The target is holo-[acyl-carrier-protein] synthase: MIYGIGLDITELKRIASMAGRQKRFAERILTRSELDQYYELSEKRKNEFLAGRFAAKEAFSKAFGTGIGRQLSFQDIEIRKDQNGKPYIICTKLSQAAVHVSITHTKEYAAAQVVIERLSS

The starting binder is a nanobody of 119 residues: EVQLVESGGGVVQPGGSLRLSCAASGFTFSEHSMYWYRQAAGIERELIASIFDGGGASYVDSVKGRFTISRDNSENTMYLQMNSLRAEDTGLYYCATILVRGRIQDLVWGQGTLVTVSS

The two are predicted to dock like this:
Amino acid sequence: MIYGIGLDITELKRIASMAGRQKRFAERILTRSELDQYYELSEKRKNEFLAGRFAAKEAFSKAFGTGIGRQLSFQDIEIRKDQNGKPYIICTKLSQAAVHVSITHTKEYAAAQVVIERLSS
Amino acid sequence: EVQLVESGGGVVQPGGSLRLSCAASGFTFSEHSMYWYRQAAGIERELIASIFDGGGASYVDSVKGRFTISRDNSENTMYLQMNSLRAEDTGLYYCATILVRGRIQDLVWGQGTLVTVSS
């Protein structure tokens, strides 16, 4: 049963601007594991990576139903890749659920869609 | 069967220290991130520290600088060193992990170990 659906689109320029303006912006958005990957990338790919993860976590928060805030932080959400390179999400606030994510980029935008399925026991 | 067993809780005075342990079994420990949560009376469990399978740790602001999470993959054990304890640190401390099977994720908990900080 679908628990929630979320979609987010964000501008790469906006992410680059926030990262340049705010000290430790990437550290607030990314988990430690994601941050380690981020620092190994070229500057161009760093912005794409950060924008994609930001969009995915915002989409997740919409599917979860609370948005990012007191009940759900960026640090509660981590995007990983399976053996085929397909992204998946783990979340410390969610149990007995399937989470589906798709992330895409253009030259100007990153977008992500999340579907959360609640499982019957 | 997945099991997480916490130990090391007790009664301590403010400013004191405790070291919690979490013995894990039934899954490949080294491939999973591990978490410490705490629950004060009348409050929801809160994530306080994480230690990732690839290394590195993360903490909430209220414990940063006082608590240190660590792991020993050869002994399938996670630790929480708690220093400079305060009365507000009183509560049940749980270790946890997330198991992912296909697209299904499942948050698995231990039984909890009680920490009481009182003068």
């Amino acid at each position: 049963m679908i628990y929630g659906i979320g979609l987010d689109i964000t501008e790469l320029k906006r992410i680059a601007s926030m990262a340049g303006r705010q000290k430790r912006f990437a550290e607030r958005i990314l988990t430690r594991s994601e941050l380690d990957q981020y620092y190994e990338l070229s500057e161009k790919r760093k912005n794409e990576f950060l924008a994609g993860r930001f969009a995915a976590k915002e989409a997740f928060s919409k599917a979860f139903g609370t948005g990012i805030g007191r009940q759900l932080s960026f640090q509660d959400i981590e995007i990983r890749k399976d053996q085929n390179g397909k992204p998946y999400i783990i979340c410390t606030k969610l149990s007995q659920a399937a989470v589906h994510v798709s992330i895409t980029h253009t030259k100007e935008y990153a977008a992500a869609q999340v579907v959360i399925e609640r499982l019957s026991s | 069967e997945v099991q997480l067993v916490e130990s090391g809780g007790g009664v301590v005075q403010p400013g004191g220290s405790l070291r919690l342990s979490c013995a894990a079994s039934g899954f490949t420990f080294s491939e999973h991130s591990m978490y410490w949560y705490r629950q004060a009376a009348g409050i929801e469990r809160e994530l306080i520290a994480s230690i990732f399978d690839g290394g590195g740790a993360s903490y909430v602001d209220s414990v940063k600088g006082r608590f240190t999470i660590s792991r020993d993959n050869s002994e399938n054990t996670m630790y929480l060193q708690m220093n400079s304890l305060r009365a507000e640190d009183t509560g049940l401390y749980y270790c946890a992990t997330i198991l992912v099977r296909g697209r299904i994720q499942d948050l698995v908990w231990g039984q909890g170990t009680l920490v009481t900080v009182s003068s």

The site of interest on the target centres on residues 88 to 99, where two strands flank a loop carrying Thr92, Leu94 and Ser95. Nearby are the charged Glu78, Arg80 and Lys86, and a polar patch of Thr31, Arg32 and Ser33. Numbering runs sequentially along each chain, without an antibody scheme.

All structures and binding outcomes here are computed, and none has been measured. Each variant is made from the best design so far, the incumbent, and compared with it. The first incumbent is the starting nanobody, which cannot be placed on the target with confidence.

What's the verdict on Ser33→Asp + Ile98→Thr, in the binder's CDR1 and CDR3 loops?

Prediction: Unfavourable, with weaker binding. The pair adds a negative charge and makes a hydrophobic side chain smaller and more polar. Neither design has a reliable pose, so there are no contacts to explain the loss.

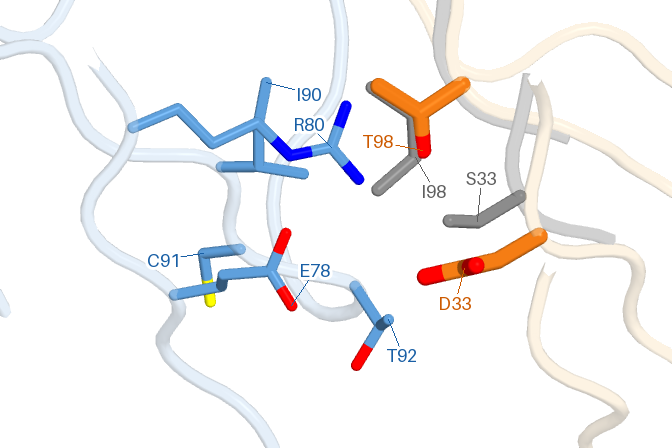
Ser33→Asp + Ile98→Thr, with old side chains in gray, new ones in orange, and target residues including Glu78, Arg80 and Ile90 in blue. Each close-up shows one of several predicted models, with close polar atoms joined by dashes; the discussion ignores those that don't recur across predictions.

With Arg103→Trp + Gln105→Leu in CDR3, does the binder become less sticky toward the target?

Prediction: Yes, less sticky. Two polar side chains give way to hydrophobic ones, and the binder's placement stays uncertain. Extra greasy surface does not by itself make an interface.

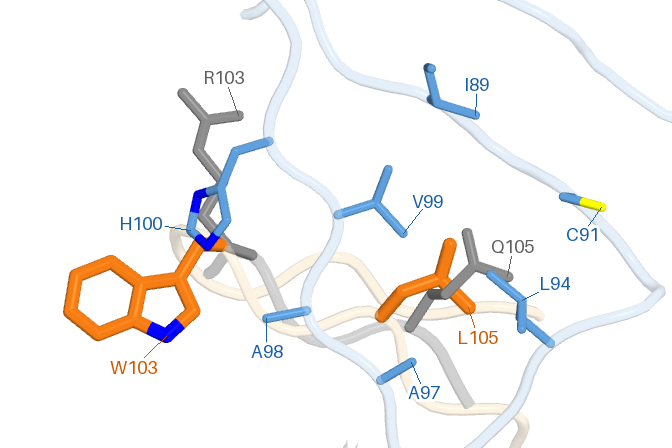
Arg103→Trp + Gln105→Leu, with target Ile89, Cys91, Val99 and His100.

Does Ile98→Val in CDR3 damage binding?

Prediction: It doesn't; binding is about the same. Valine keeps isoleucine's branched, hydrophobic character with one carbon fewer. No clear pose emerges, and the incumbent stays.

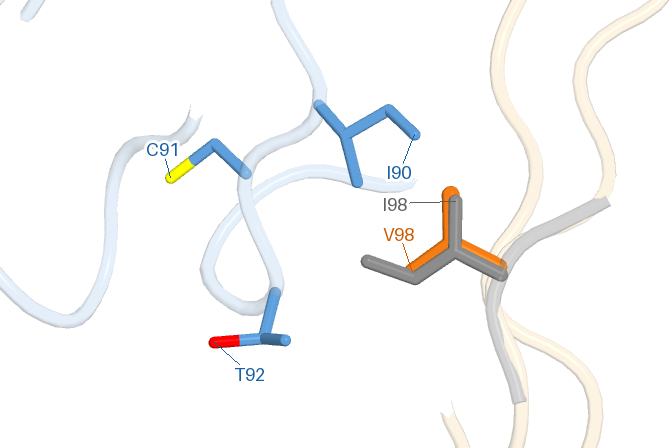
Ile98→Val, with target Ile90, Cys91 and Thr92.

What's the verdict on Ser33→Trp in CDR1?

Prediction: Unfavourable; binding weakens. The largest side chain may be hard to accommodate in place of a small one, though without a dependable pose that is a guess.

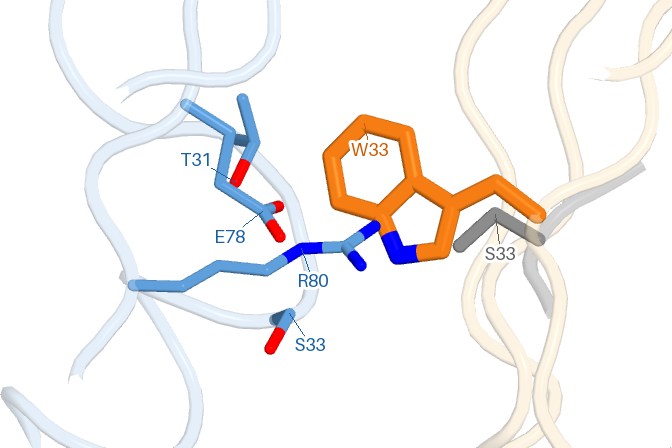
Ser33→Trp, with the target's Thr31, Ser33, Glu78 and Arg80.

Does Tyr35→Gln + Gln105→Phe make the binder less sticky?

Prediction: Yes, it does. CDR1 loses an aromatic ring while CDR3 gains one. The binding geometry remains unresolved, and neither substitution can be singled out.

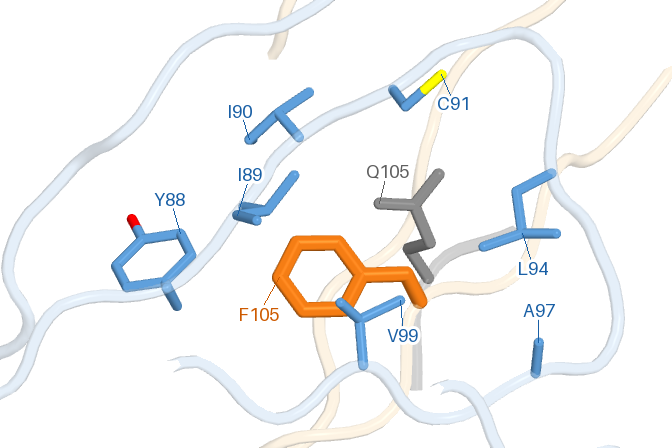
Gln105→Phe, with target Tyr88, Ile89, Cys91 and Leu94.

Is binding harmed by Asp106→Ser in CDR3?

Prediction: It isn't; binding is stable. Removing this negative charge leaves the binder as hard to place as before, and the substitution is not kept.

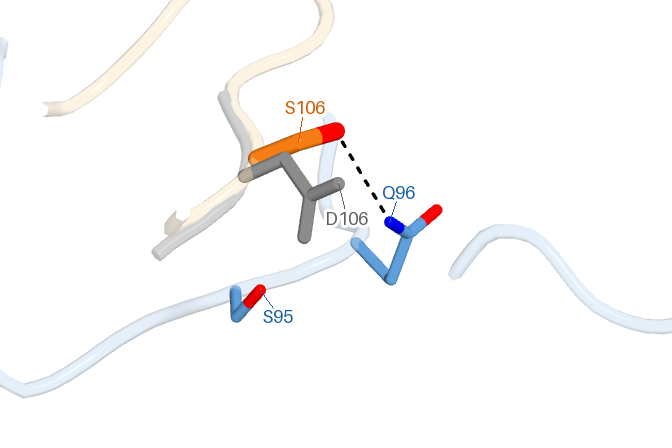
Asp106→Ser, with target Ser95 and Gln96.

How does Phe52→Lys in CDR2 fare?

Prediction: Unfavourably, with weaker binding. A flat hydrophobic ring becomes a flexible, positively charged chain. The ring may offer useful packing, but there is no trustworthy pose to show it.

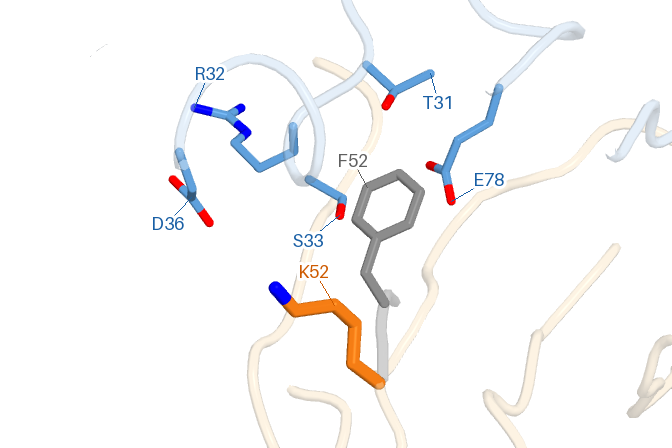
Phe52→Lys, with target Thr31, Arg32 and Glu78.

With Asp53→Glu + Leu107→Asp, does the binder lose some of its grip?

Prediction: Yes, it holds less well. One substitution lengthens an acidic side chain in CDR2, and the other puts a charge at a hydrophobic CDR3 position. With placement still uncertain, the cause is open.

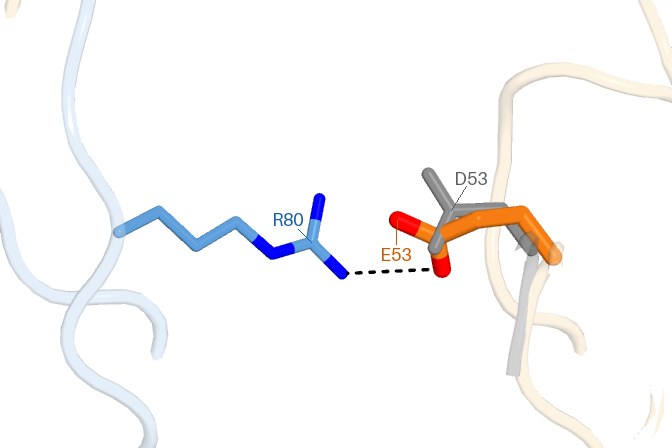
Asp53→Glu, with target Arg80.

Does Leu107→Ile in CDR3 damage binding?

Prediction: It doesn't; binding improves. The model now settles on a credible pose, in which binder Ile107 rests against target Leu94 and Ser95 and hydrogen-bonds to Ser95 through its own backbone. Isoleucine branches closer to the backbone than leucine and tends to favour an extended chain, which may help align CDR3 with this target loop. The variant becomes the incumbent.

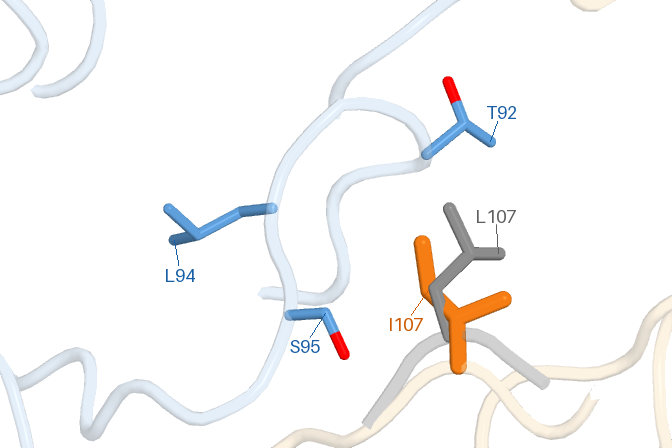
Leu107→Ile, with target Thr92, Leu94 and Ser95.

What's the verdict on Ile104→Pro in CDR3?

Prediction: Very unfavourable, with much weaker binding. Binder Ile104 lies against target Leu119, and with proline the whole pose becomes uncertain. Proline restricts the backbone and lacks an amide hydrogen, so it probably disturbs the loop's shape as well as this hydrophobic contact.

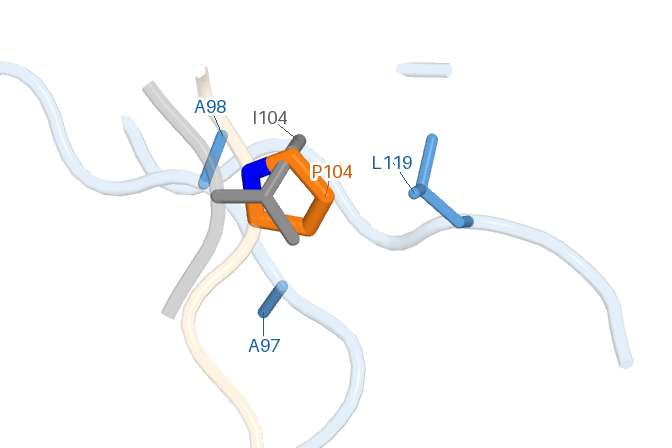
Ile104→Pro, with target Ala97, Ala98 and Leu119.

With Phe52→Tyr in CDR2 + Arg103→Lys in CDR3, does the binder become less sticky?

Prediction: No, it becomes stickier. Tyrosine keeps the ring's contacts with target Thr31 and Arg32 and adds the target's Ser33, a polar setting that plausibly suits its hydroxyl. Binder Arg103 had leaned on target His100 and formed a salt bridge with Glu117, whereas lysine only grazes target residues 97 to 100. Binder Ile104 also gains contact with target Ala97.

The pair comes out ahead despite the lost salt bridge, though the credit cannot be divided. Both substitutions carry forward.

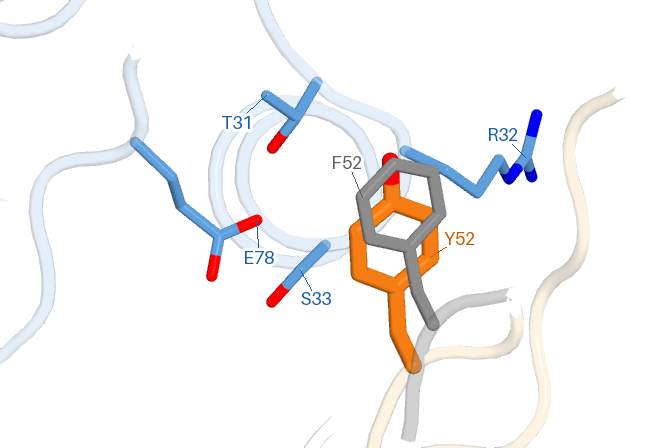
Phe52→Tyr, with target Thr31, Arg32, Ser33 and Glu78.

Does Ile98→Thr in CDR3 hurt binding in this incumbent?

Prediction: It does; binding suffers badly. Binder Ile98 sits against target Ile90 and Thr92, and with threonine no reliable pose remains. Threonine is similarly branched but smaller and polar, which suggests that this spot depends on hydrophobic packing.

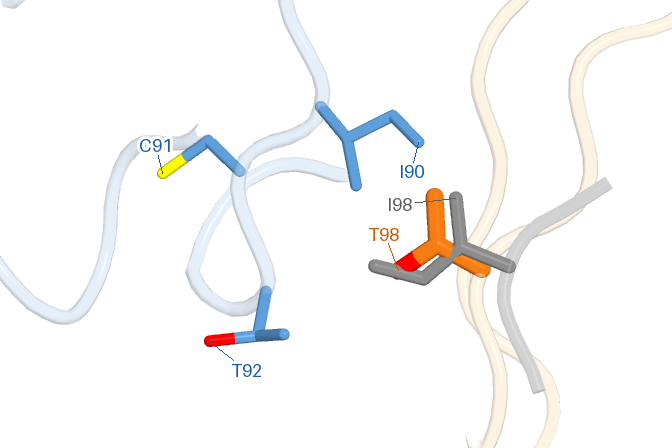
Ile98→Thr, with target Ile90, Cys91 and Thr92.

What's the verdict on Ser33→Asn in CDR1 + Asp106→Asn in CDR3?

Prediction: Strongly favourable; binding improves greatly. The binder's Ser33 hardly reaches target Glu78 and Arg80, while the longer asparagine hydrogen-bonds to Glu78, its amide a natural donor for a carboxylate. At binder position 106, asparagine keeps the hydrogen bond to the backbone of target Gln96 and packs against that residue, but gives up a bond to target Ser95.

Binder Lys103 also ends up near target Lys86, a potentially repulsive pairing. This comparison alone cannot say which substitution matters more, and both join the incumbent.

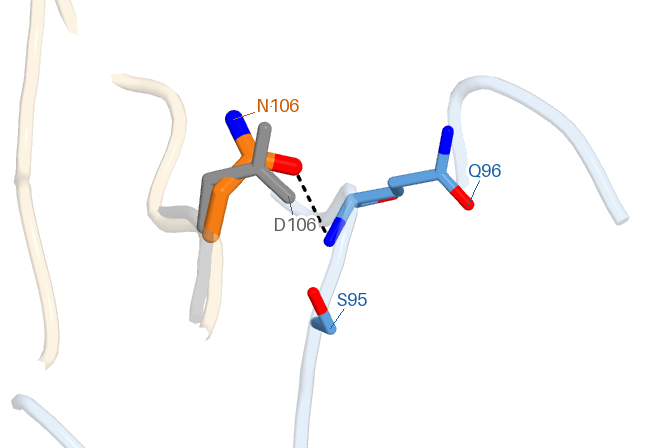
Asp106→Asn, with target Ser95 and Gln96.

Is the binder less sticky with Ile104→Val in CDR3?

Prediction: No, about equally sticky. Valine still touches target Leu119 but no longer Gln96. Next door, binder Gln105 loses its hydrogen bond to the backbone of target Ile89 and gains packing against Leu94. A smaller hydrophobic residue seems adequate, but the incumbent keeps isoleucine.

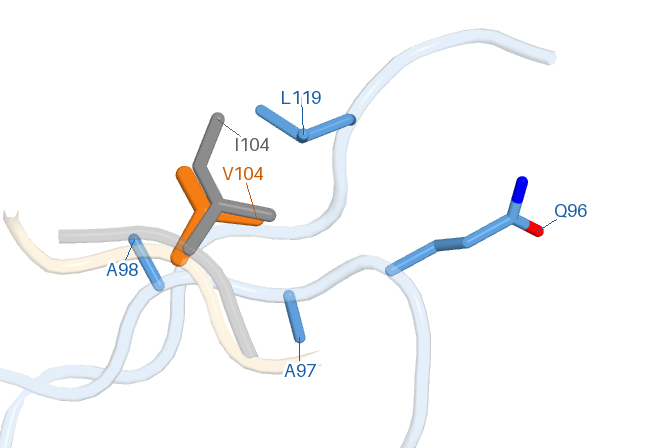
Ile104→Val, with target Gln96, Ala97 and Leu119.

Does Ile107→Thr in CDR3 damage binding?

Prediction: It doesn't; binding holds steady. Packing against target Leu94 and Ser95 disappears, as does binder Ile104's contact with target Gln96, but the backbone hydrogen bond to Ser95 survives. Threonine shares isoleucine's branching, so backbone shape may matter more here than hydrophobic surface. The incumbent is unchanged.

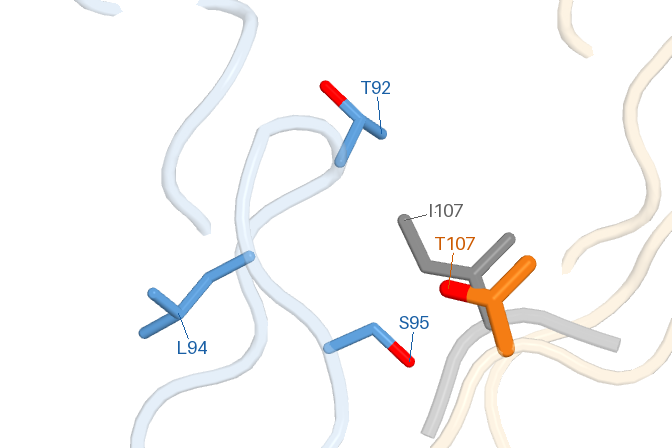
Ile107→Thr, with target Thr92, Leu94 and Ser95.

How does Ile98→Val + Lys103→Tyr, both in CDR3, fare?

Prediction: Unfavourably, with weaker binding. Tyrosine replaces the like-charge encounter with a hydrogen bond to target Lys86, lies against Lys86 and His100, and pairs backbones with target Val99. Binder Asn33 gains a hydrogen bond to target Arg80, and binder Val100 meets target Tyr88.

On the other side of the ledger, binder Val98 keeps target Ile90 and Thr92 but loses Cys91. The binder's framework residues Tyr37 and Leu47 both let go of target Thr92, and its Tyr52 leaves target Glu78. These losses may outweigh the gains, and the pair is dropped.

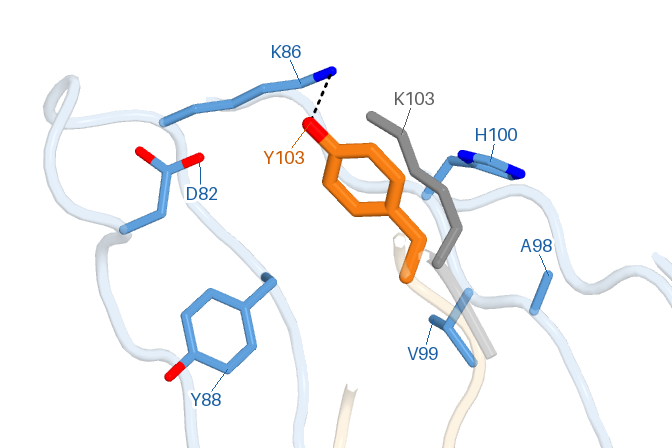
Lys103→Tyr, with target Lys86, Tyr88, Val99 and His100.

With Gln105→Asn + Ile107→Val in CDR3, does the binder become less sticky?

Prediction: Yes, far less sticky. Binder Gln105 hydrogen-bonds to the backbone of target Ile89 and Cys91. The shorter asparagine reaches only Cys91, though its backbone still pairs with target Gln96 and Ala97. Valine keeps the contacts with target Ser95 but loses Leu94, and binder Leu47 parts from target Thr92.

New contacts link binder Asn33, Val100 and Lys103 to target Arg80, Tyr88 and Val99, respectively. Shortening two nearby side chains together may loosen the fit, but the contacts do not fully explain so large a drop.

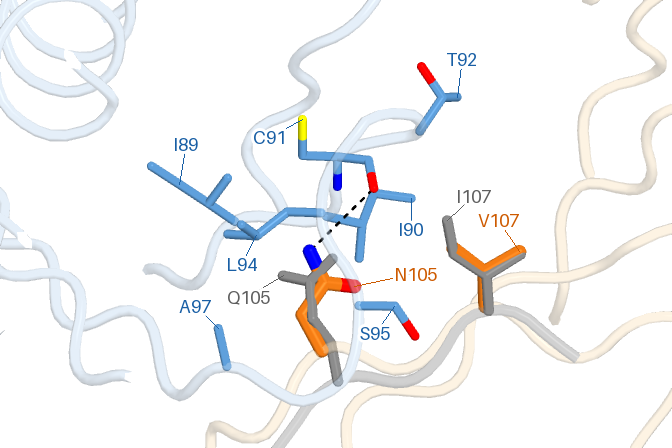
Gln105→Asn + Ile107→Val, with target Ile89, Cys91, Leu94 and Ser95.

Is binding damaged by Ile98→Val + Gln105→Asn in CDR3?

Prediction: It isn't; binding is about the same. Valine again loses target Cys91, while asparagine bonds to the backbone of target Cys91 and Leu94, the latter replacing Ile89. The framework contacts with target Thr92 go, as does binder Tyr52's contact with target Glu78.

In return, binder Asn33 and Asp53 hydrogen-bond to target Arg80 and Ser33, respectively, and binder Val100 touches target Tyr88. These gains may compensate. Both substitutions have appeared in weaker variants, so their effect seems to depend on the company they keep. The incumbent stays.

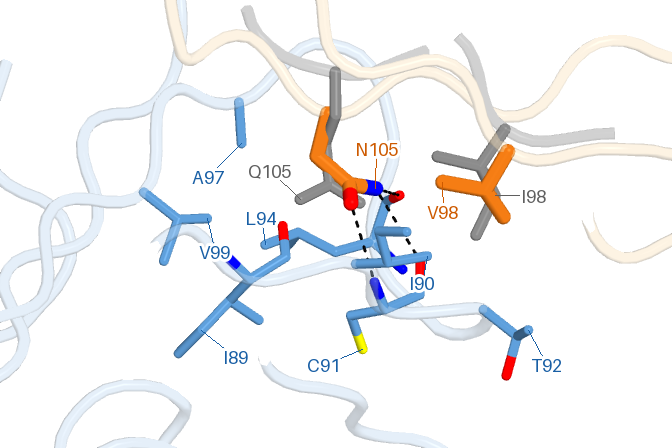
Ile98→Val + Gln105→Asn, with target Ile89, Ile90, Cys91 and Leu94.

What's the verdict on Asn106→Asp in CDR3?

Prediction: Neutral, with binding essentially unchanged. Aspartate trades the contacts with target Gln96 for a hydrogen bond to Ser95. Because this undoes half of Ser33→Asn + Asp106→Asn at no clear cost, it points to binder Asn33 as the main source of that large predicted gain. The incumbent retains Asn106.

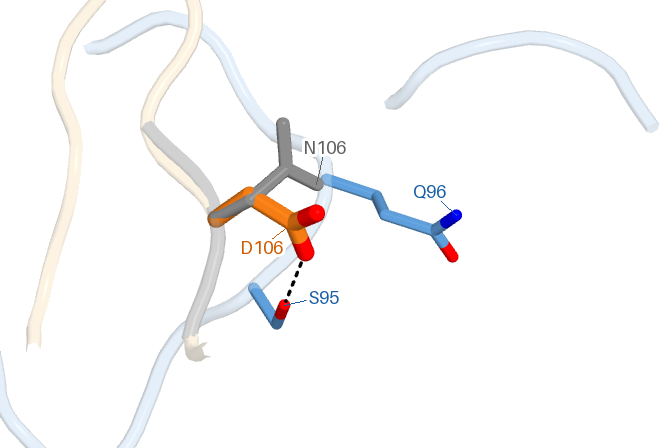
Asn106→Asp, with target Ser95 and Gln96.

The best design overall carries Ser33→Asn + Phe52→Tyr + Arg103→Lys + Asp106→Asn + Leu107→Ile. It has a confidently modelled interface and is predicted to bind far better than the starting nanobody.

Its sequence is: EVQLVESGGGVVQPGGSLRLSCAASGFTFSEHNMYWYRQAAGIERELIASIYDGGGASYVDSVKGRFTISRDNSENTMYLQMNSLRAEDTGLYYCATILVRGKIQNIVWGQGTLVTVSS

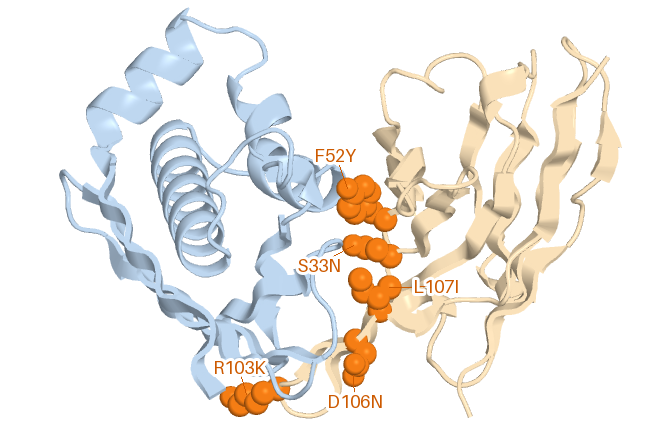
The final complex, with the target in pale blue, the binder in pale orange, and side chains that differ from the start as orange spheres.

So what does this target want? The predictions favour a CDR3 that hydrogen-bonds along the target's backbone. Binder Gln105 is central, engaging target Ile89, Cys91, Gln96 and Ala97. Around it, they favour hydrophobic isoleucine at binder position 98 against target Ile90 to Thr92, isoleucine or valine at 104 against target Leu119, and asparagine or aspartate at 106. At binder position 107, isoleucine and threonine, both branched near the backbone, do about equally well.

Beyond CDR3, the predictions favour asparagine at binder position 33 as a hydrogen-bond donor to target Glu78, and an aromatic ring at 52 against target Thr31 to Ser33. Binder Asp53 forms a salt bridge with target Arg80, while binder Tyr35, Tyr37 and Leu47 gather around target Thr92.

The binder changes most worth avoiding, by prediction, are proline at 104, threonine at 98, and shortening 105 and 107 together. Tryptophan at 33 and lysine at 52 also look unfavourable, though both are tested only in designs without a clear pose.